# Nanobody replacements at an interface with human SPTBN5

The starting design was a 123-residue nanobody (VHH) for which modelling found no reliable placement on its target, a segment of human spectrin beta chain, non-erythrocytic 5 (SPTBN5). None of these binders was made or assayed, and all structures and binding effects are predictions.

Target sequence: TPTMEGSLEFKQHLLPGGRQPSSSSWDSCRGNLQGSSLSLFLDERMAAEKVASIALLDLTGARCERLRGRHGRKHTFSLRLTSGAEILFAAPSEEQAESWWRALGSTAA

Starting nanobody: DVQLVESGGGLVQPGGSLRLSCAASGRTFSSYAVGWFRQAPGKEREFIGAITWSGGSTYYAVSEKGRFTISRDNSKNTLYLQMNSLRPEDTAVYYCAAKSGYTFELPTEYDYWGQGTLVTVSS

Folding the sequences together gives this model.
């Protein structure tokens, strides 16, 4: 079963039910893909005084789309969950965004 | 291992303001965000809003347009709910809760809850 991990930024674009959040900005994380689950961890290197919880995203039935530099970032892709929620991700490079997109796309089916 | 304590509740007159605090202790660094909820007598727990521990993102219930503001004290493990223009309908027990899942509005996505602080809005 394929695995993948690396640094990402992420942003909640749509809430469950497809609703807009009141405000949203990019946060840093370390993503870890195993099976049909994407875990988001806060990296200690990311502003050591700011800690956030681990998020666990179930990819069953999800859709992953490559984006072209949207929402203030260049190397982006989106993850649309069956709940109607949508999370945007930005990778440090186009190569890494492509790798994430390919891995997430093959898992989300 | 995470404890949350709300404070700042009390009796306030209609039109008044009140600031609630949510103090976190223990291993609060494992939580992504804190949400605020309230529960009036005979009603279900209602989502008010949430803020990430980084302070970079806030999320408010559609129904809470403009009167309530969530903020964080960057030097402490304390989050605030500023409530303005209070009405008798805001009378409820207010809770903070720490979130480990990705949805903000669902109480089932919050693993740690405070005991609540009562806010009574009455003349």

Numbering is sequential along each chain and follows no antibody scheme. Residues belong to the binder unless marked as the target's. Each round was built on and compared with the baseline, the best design up to that point.

## The CDR2 and CDR3 loops

Round 1 combined V to M at position 34, S to R at position 54 and F to W at position 104, and the result was as poor by the score as the start. Despite a change in each binding loop, the nanobody still had no dependable pose, and the replacements were dropped.

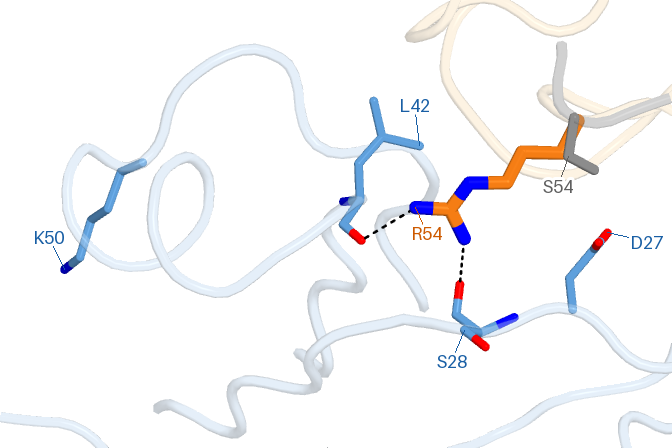
S to R at position 54 near target D27, S28, L42 and K50, with the old side chain gray, the new one orange and target residues blue. In every panel, a dashed line is a polar contact in that particular model; a bond that most other predictions lack is treated as absent in the text.

Round 2 paired S to R at position 54 with S to V at position 100. Predicted binding remained equally poor. A positive charge in CDR2 and a small hydrophobic group in CDR3 did not settle the binder on the target, so the start remained the baseline.

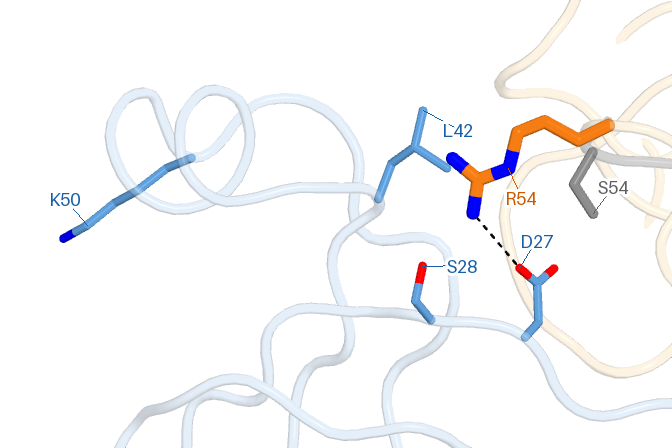
S to R at position 54, with target D27, S28, L42 and K50.

In round 3, T to S at position 52, L to Y at position 106 and T to S at position 108 left the score just as unfavorable. The placement was again too uncertain for contacts to be assigned, and nothing was kept.

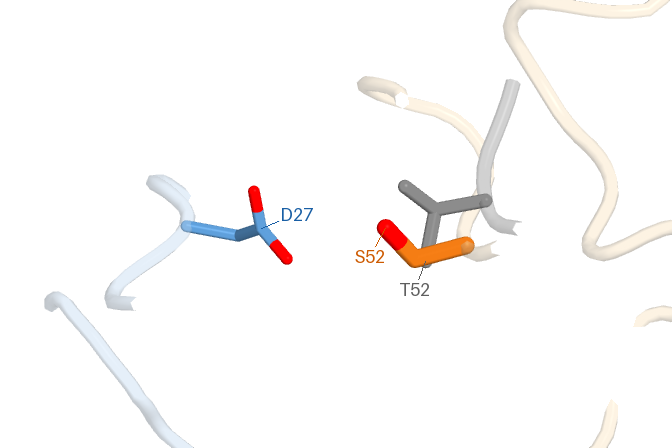
T to S at position 52, with target D27.

Round 4 introduced S to R at position 54, Y to F at position 102 and F to W at position 104. This design was predicted to bind far more tightly and became the baseline. It had a defined pose, in which F102 lay against target F10, Q12, L40, A55, L57 and I87. Both W104 and the backbone of F102 hydrogen-bonded to target Q12. R54 rested on target D27 and L42, forming a salt bridge with the former and hydrogen bonds to the target backbone at S28 and L42.

R54 and W104 had not sufficed in round 1, which pointed toward position 102, although that replacement was never made alone. Removing the tyrosine hydroxyl plausibly let the ring enter a largely hydrophobic patch without burying a polar group.

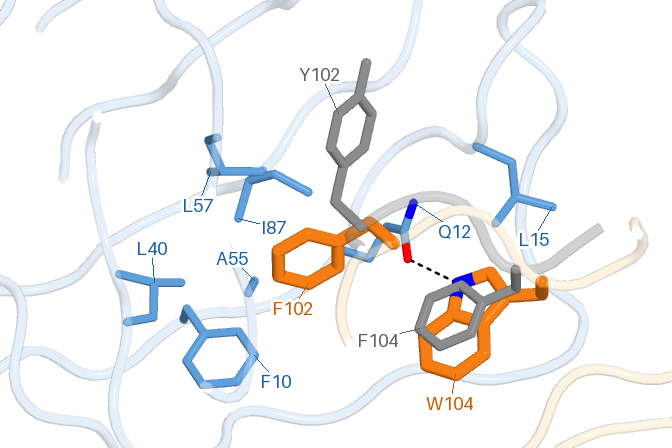
Y to F at position 102 and F to W at position 104, with target F10, Q12, L15, L40, A55, L57 and I87.

## The surface around target I54

Round 5 changed T to M at position 52, and the modelled interface deteriorated slightly. Threonine had made no persistent target contact, while methionine grazed target F10 and I54. New hydrogen bonds formed from R54, G55 and S57, but W53 lost its packing on target F10 and I54, and G56 lost a backbone hydrogen bond to target S25. The longer side chain may have displaced its aromatic neighbor, and it was not retained.

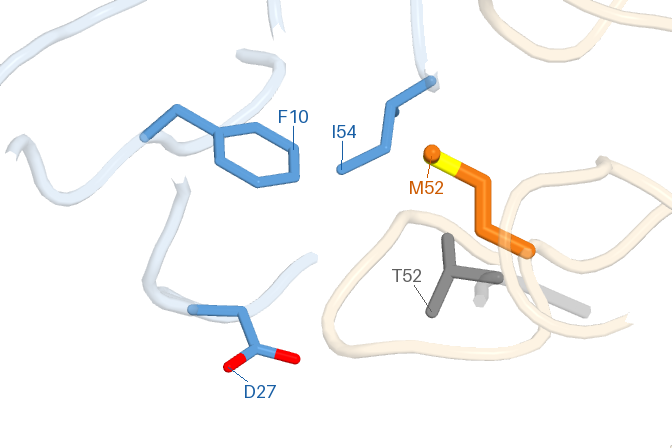
T to M at position 52, with target F10, D27 and I54.

Round 6 brought together V to M at position 34, T to S at position 52 and S to T at position 100. The set was predicted to be beneficial and was carried forward. Positions 34 and 52 had no stable target contact before or after, and T100 lay against target I54 as serine had. Elsewhere, T28 gained packing against target M46, and S57 a hydrogen bond to target S24. Small adjustments of loop shape could account for this, but no single replacement could be credited.

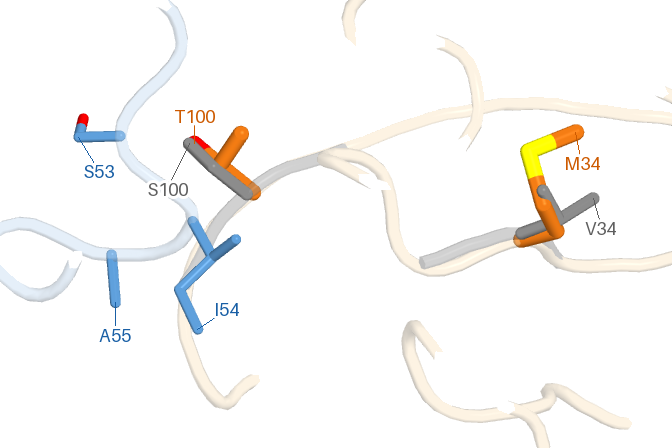
S to T at position 100 and V to M at position 34, with target S53, I54 and A55.

With A to G at position 50 and G to D at position 101, the round 7 design was predicted to bind more weakly and was discarded. Position 50 stayed out of steady contact. G101 had formed a backbone-to-backbone hydrogen bond with target I54, whereas aspartate only brushed that residue, and T28 also lost its contact with target M46. Position 101 was the likelier cause, since a close approach of two backbones can leave little room for a charged side chain.

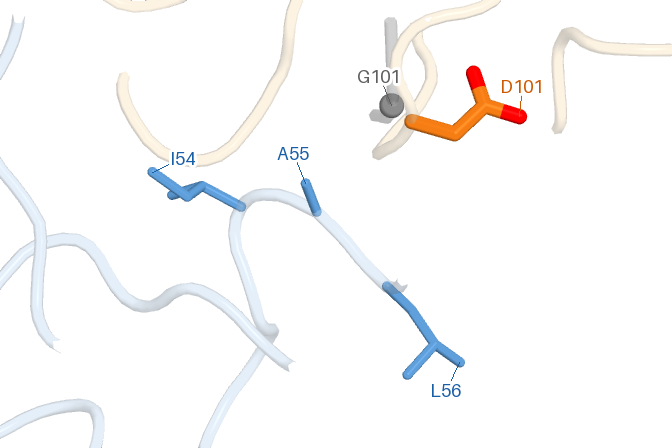
G to D at position 101, with target I54, A55 and L56.

Round 8, T to S at position 100 with T to V at position 103, was predicted to be neutral, leaving the baseline in place. S100 made only light contact with target I54, and position 103 exchanged a marginal contact with target P16 for similar ones with target Q12 and L15. Y59 gained a hydrogen bond to target R19 and W104 reached target P16, perhaps offsetting contacts lost with target P21, S24 and S25.

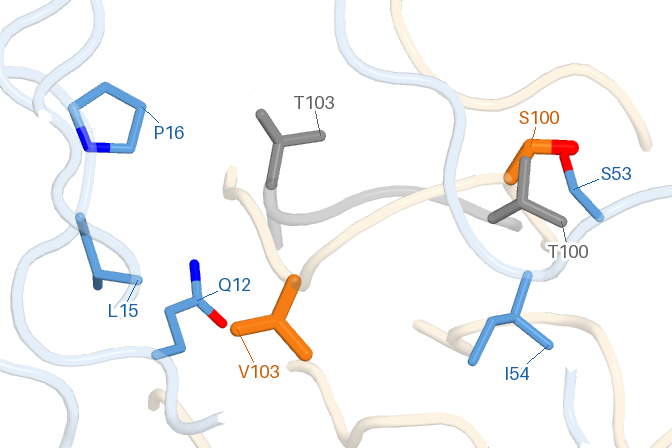
T to S at position 100 and T to V at position 103, with target Q12, L15, P16 and I54.

## CDR1 and its neighboring loops

Round 9 changed R to F at position 27, T to I at position 28 and S to R at position 30. Slightly superior by the score, the variant became the baseline. Position 27 had no lasting target contact in either form, and I28 kept the contact with target M46 through a more hydrophobic side chain. R30 lay against target L42, which serine had scarcely reached. That packing may have outweighed the cost of placing a positive charge near target R45.

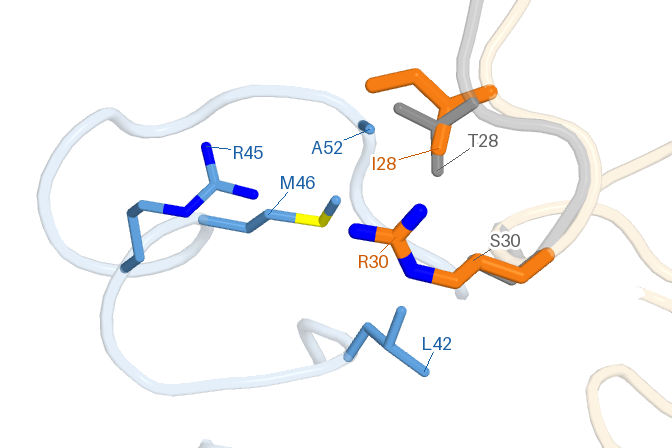
S to R at position 30 and T to I at position 28, with target L42, R45, M46 and A52.

Round 10 comprised R to I at position 54, F to I at position 102 and W to Q at position 104. The modelled interface deteriorated sharply, no reliable pose remained, and the baseline was kept. Isoleucine could not reproduce the salt bridge from R54 to target D27 or its side-chain hydrogen bonds. Also removed were the ring that had occupied the hydrophobic patch and the tryptophan bonded to target Q12. The share of each loss could not be separated.

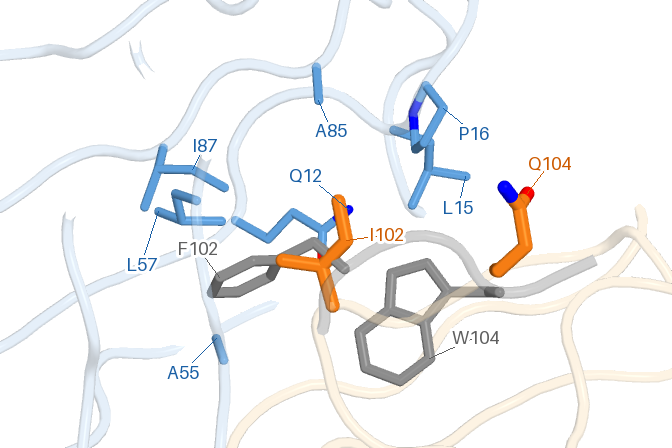
F to I at position 102 and W to Q at position 104, with target Q12, L15, A55, L57 and I87.

In round 11, W to Q at position 53, G to V at position 101 and F to T at position 102 were predicted to be strongly deleterious and were rejected. The binder could no longer be placed with confidence. Smaller polar residues had replaced both W53, which covered target F10 and I54, and F102, probably stripping away much of the hydrophobic packing. Valine may also have obstructed the backbone hydrogen bond between position 101 and target I54.

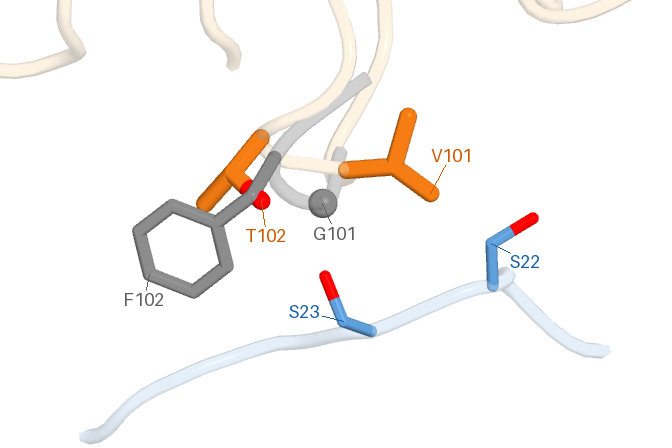
F to T at position 102 and G to V at position 101, with the old binder overlaid on the new pose and target S22 and S23 drawn.

Round 12 combined I to T at position 28, A to G at position 50 and S to T at position 57. The modelled interface improved, and all three were adopted. Position 28 shifted from target M46 to target A52, while position 50 still had no steady partner. T57 kept the hydrogen bond to target S24, gave up one to the backbone of target S25, and now packed against target P21, plausibly through its added methyl group.

Nearby, G56 gained a backbone pairing with target S25, Y59 a hydrogen bond to target R19, and T103 packing against target P16. Contacts from T58 to target S23 and from Y59 to target P21 were lost. The benefit may thus have come from a broader resettling of CDR2. The presence of G50 here also supported the inference that D101 had caused the decline in round 7.

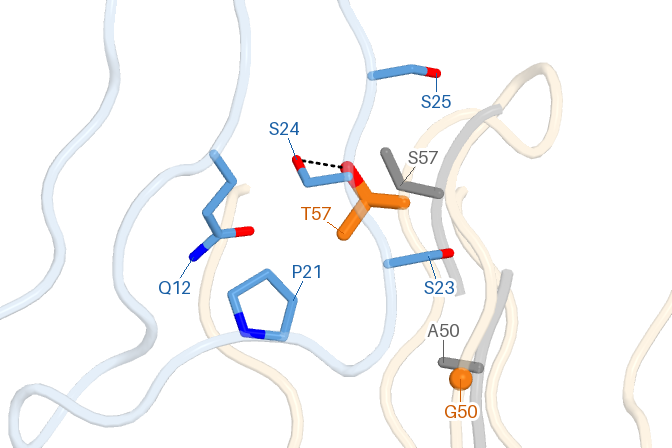
S to T at position 57 and A to G at position 50, with target Q12, P21, S23, S24 and S25.

Round 13 changed M to V at position 34 and T to S at position 108, with essentially no effect on predicted binding. Neither position engaged the target before or after. W104 picked up a contact with target L15, but the baseline was unchanged.

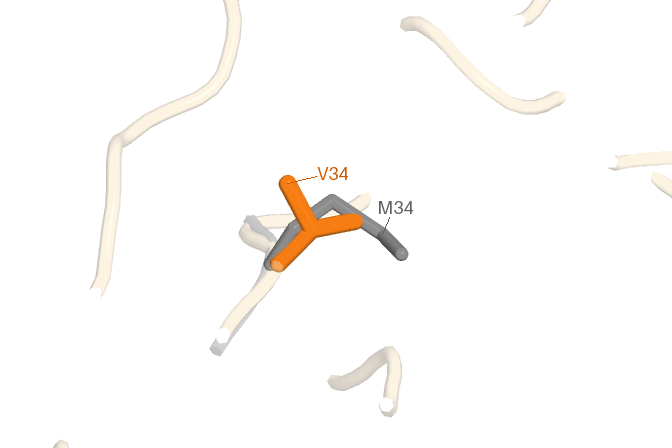
M to V at position 34, with no target residue near enough to be drawn.

Round 14 introduced T to R at position 28, R to S at position 30 and T to V at position 103. The variant was far inferior by the score and was set aside. In the baseline, R30 had packed against target L42 and formed a salt bridge with target D43, whereas serine merely skimmed the leucine. R28 lay on target M46 instead of target A52, and V103 traded packing on target P16 for faint contacts with target Q12 and L15.

S31 also lost its hold on target A52, and R54 its hydrogen bond to target L42, despite gains at W53, T58 and W104. Because V103 had been part of a neutral pair in round 8, the CDR1 replacements were the more probable cause.

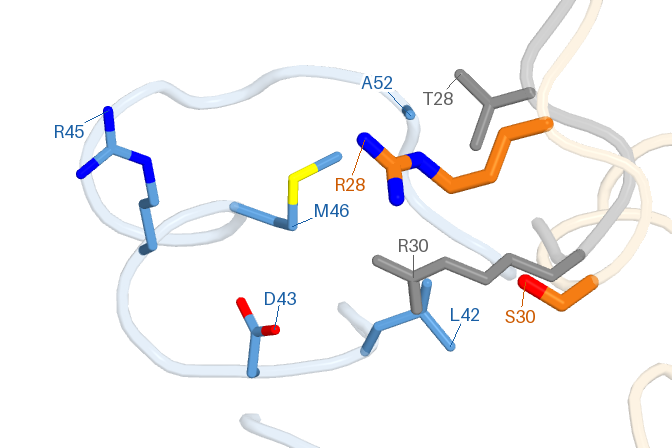
R to S at position 30 and T to R at position 28, with target L42, D43, R45, M46 and A52.

After T to I at position 28 and M to V at position 34, the round 15 design was predicted to bind slightly more tightly, and it became the baseline. I28 lightly touched target M46 and A52, where threonine had packed against the alanine, and position 34 remained without a stable contact. Isoleucine may suit those nonpolar neighbors, but the contacts did not clearly explain the gain.

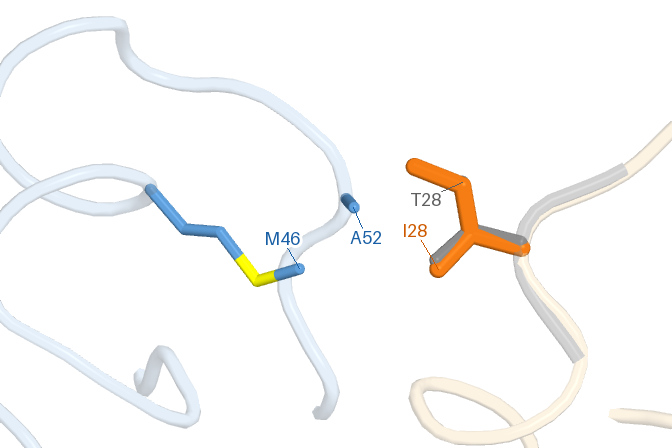
T to I at position 28, with target M46 and A52.

## The CDR3 flank and the framework

In round 16, E to D at position 109 was predicted to be neutral and was not kept. Neither acidic side chain had a steady partner on the target. The hydrogen bond from Y59 to target R19 disappeared without an evident penalty.

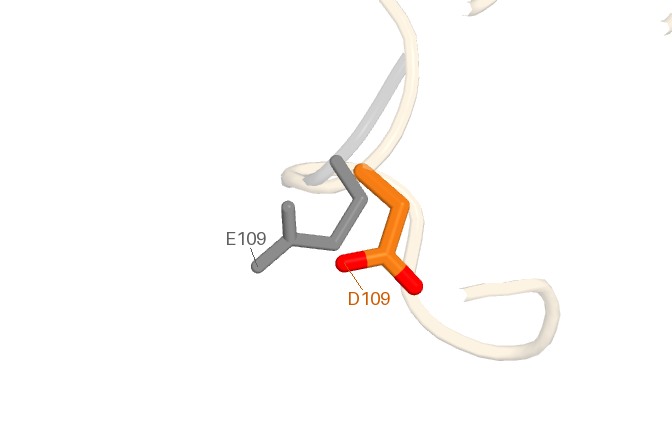
E to D at position 109, with no target residue in drawing range.

Round 17 changed E to V at position 64, in the framework, and the modelled interface was about as good as before. Neither residue held a target contact. Although T58 gained a hydrogen bond to the backbone of target S23, the baseline stood.

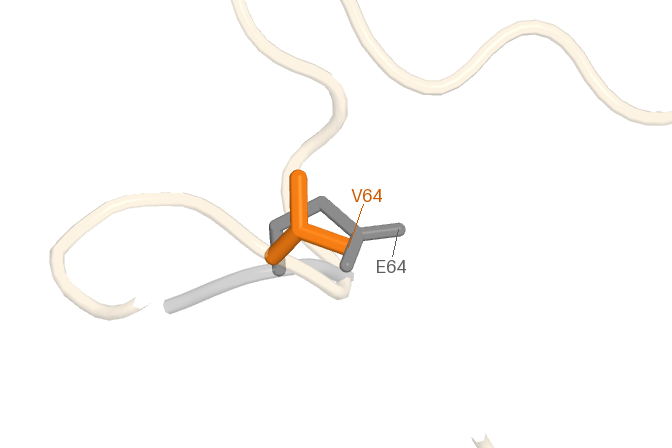
E to V at position 64, with no target residue close enough to show.

Round 18 paired T to S at position 108 with E to D at position 109. The result was level with the baseline by the score and was not adopted. Both positions remained without persistent target contacts, and R54 lost its hydrogen bond to the backbone of target L42 at little apparent cost.

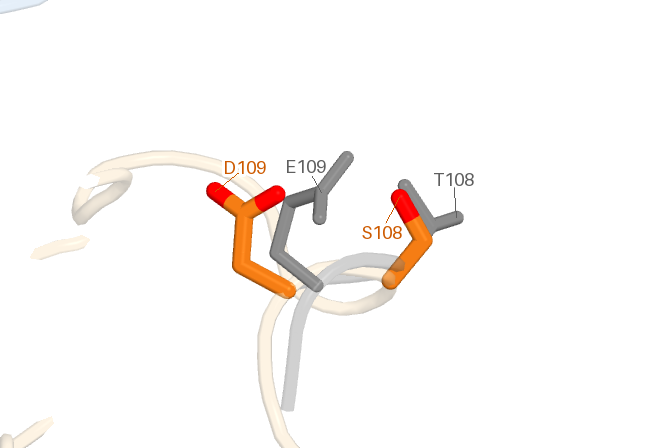
T to S at position 108 and E to D at position 109, with no target residue near enough to appear.

Round 19 paired E to V at position 64 with T to S at position 108. The combination was predicted to be slightly beneficial and was retained. Neither site engaged the target before or after, so the contacts offered no explanation. V64 alone had been neutral, as had S108 alongside other replacements, which argued against reading much into this small gain.

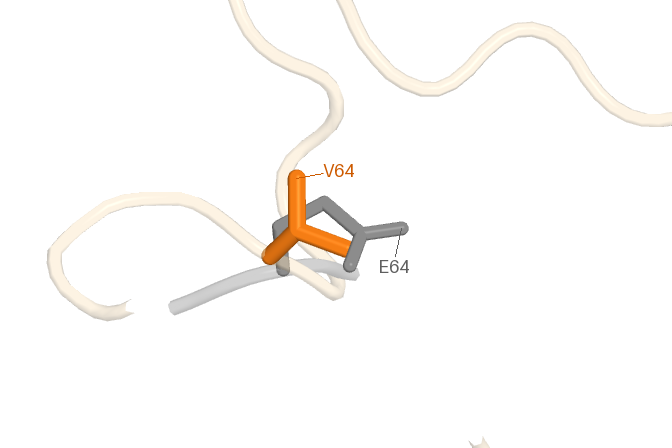
E to V at position 64, with no target residue in drawing range.

## The whole interface

The round 19 design was the best overall, with a confidently modelled interface and far tighter predicted binding than the start.

Final nanobody: DVQLVESGGGLVQPGGSLRLSCAASGFIFRSYAVGWFRQAPGKEREFIGGISWRGGTTYYAVSVKGRFTISRDNSKNTLYLQMNSLRPEDTAVYYCAAKTGFTWELPSEYDYWGQGTLVTVSS

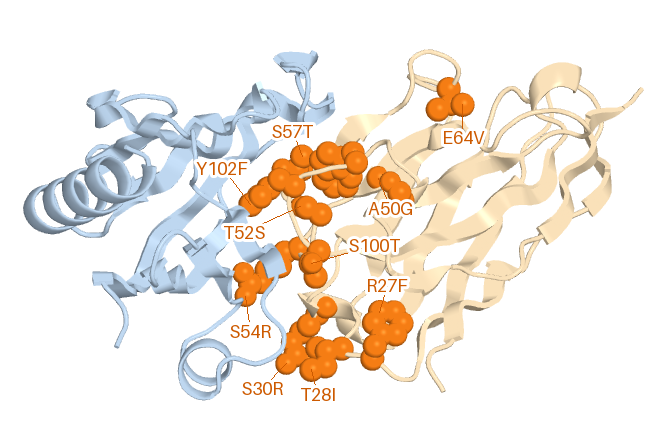
The whole final complex, with the target pale blue, the binder pale orange and side chains that differ from the start as orange spheres.

The predictions favored an aromatic core: phenylalanine at position 102 in the patch formed by target F10, L40, A55, L57 and I87, tryptophan at 53 over target F10 and I54, and tryptophan at 104 against target L15 with a hydrogen bond to target Q12. Beside these, threonine at 100 packed on target I54 and glycine at 101 paired with its backbone.

Around the core, they favored arginine at 54 for the salt bridge to target D27, arginine at 30 against target L42, and serine at 31 bonded to the backbone of target A52. G56, T58 and Y60 made backbone hydrogen bonds along the target's serine stretch from S22 to S25. Threonines at 57 and 103 lay on target P21 and P16, respectively, while Y59 and E105 engaged target R19.

The changes to avoid, judged mostly from combined replacements, were smaller or polar residues at the aromatic core, removal of either interface arginine, a side chain at position 101, methionine at 52 and possibly arginine at 28. Positions 34, 64, 108 and 109 made no steady target contact and appeared to offer little predicted gain.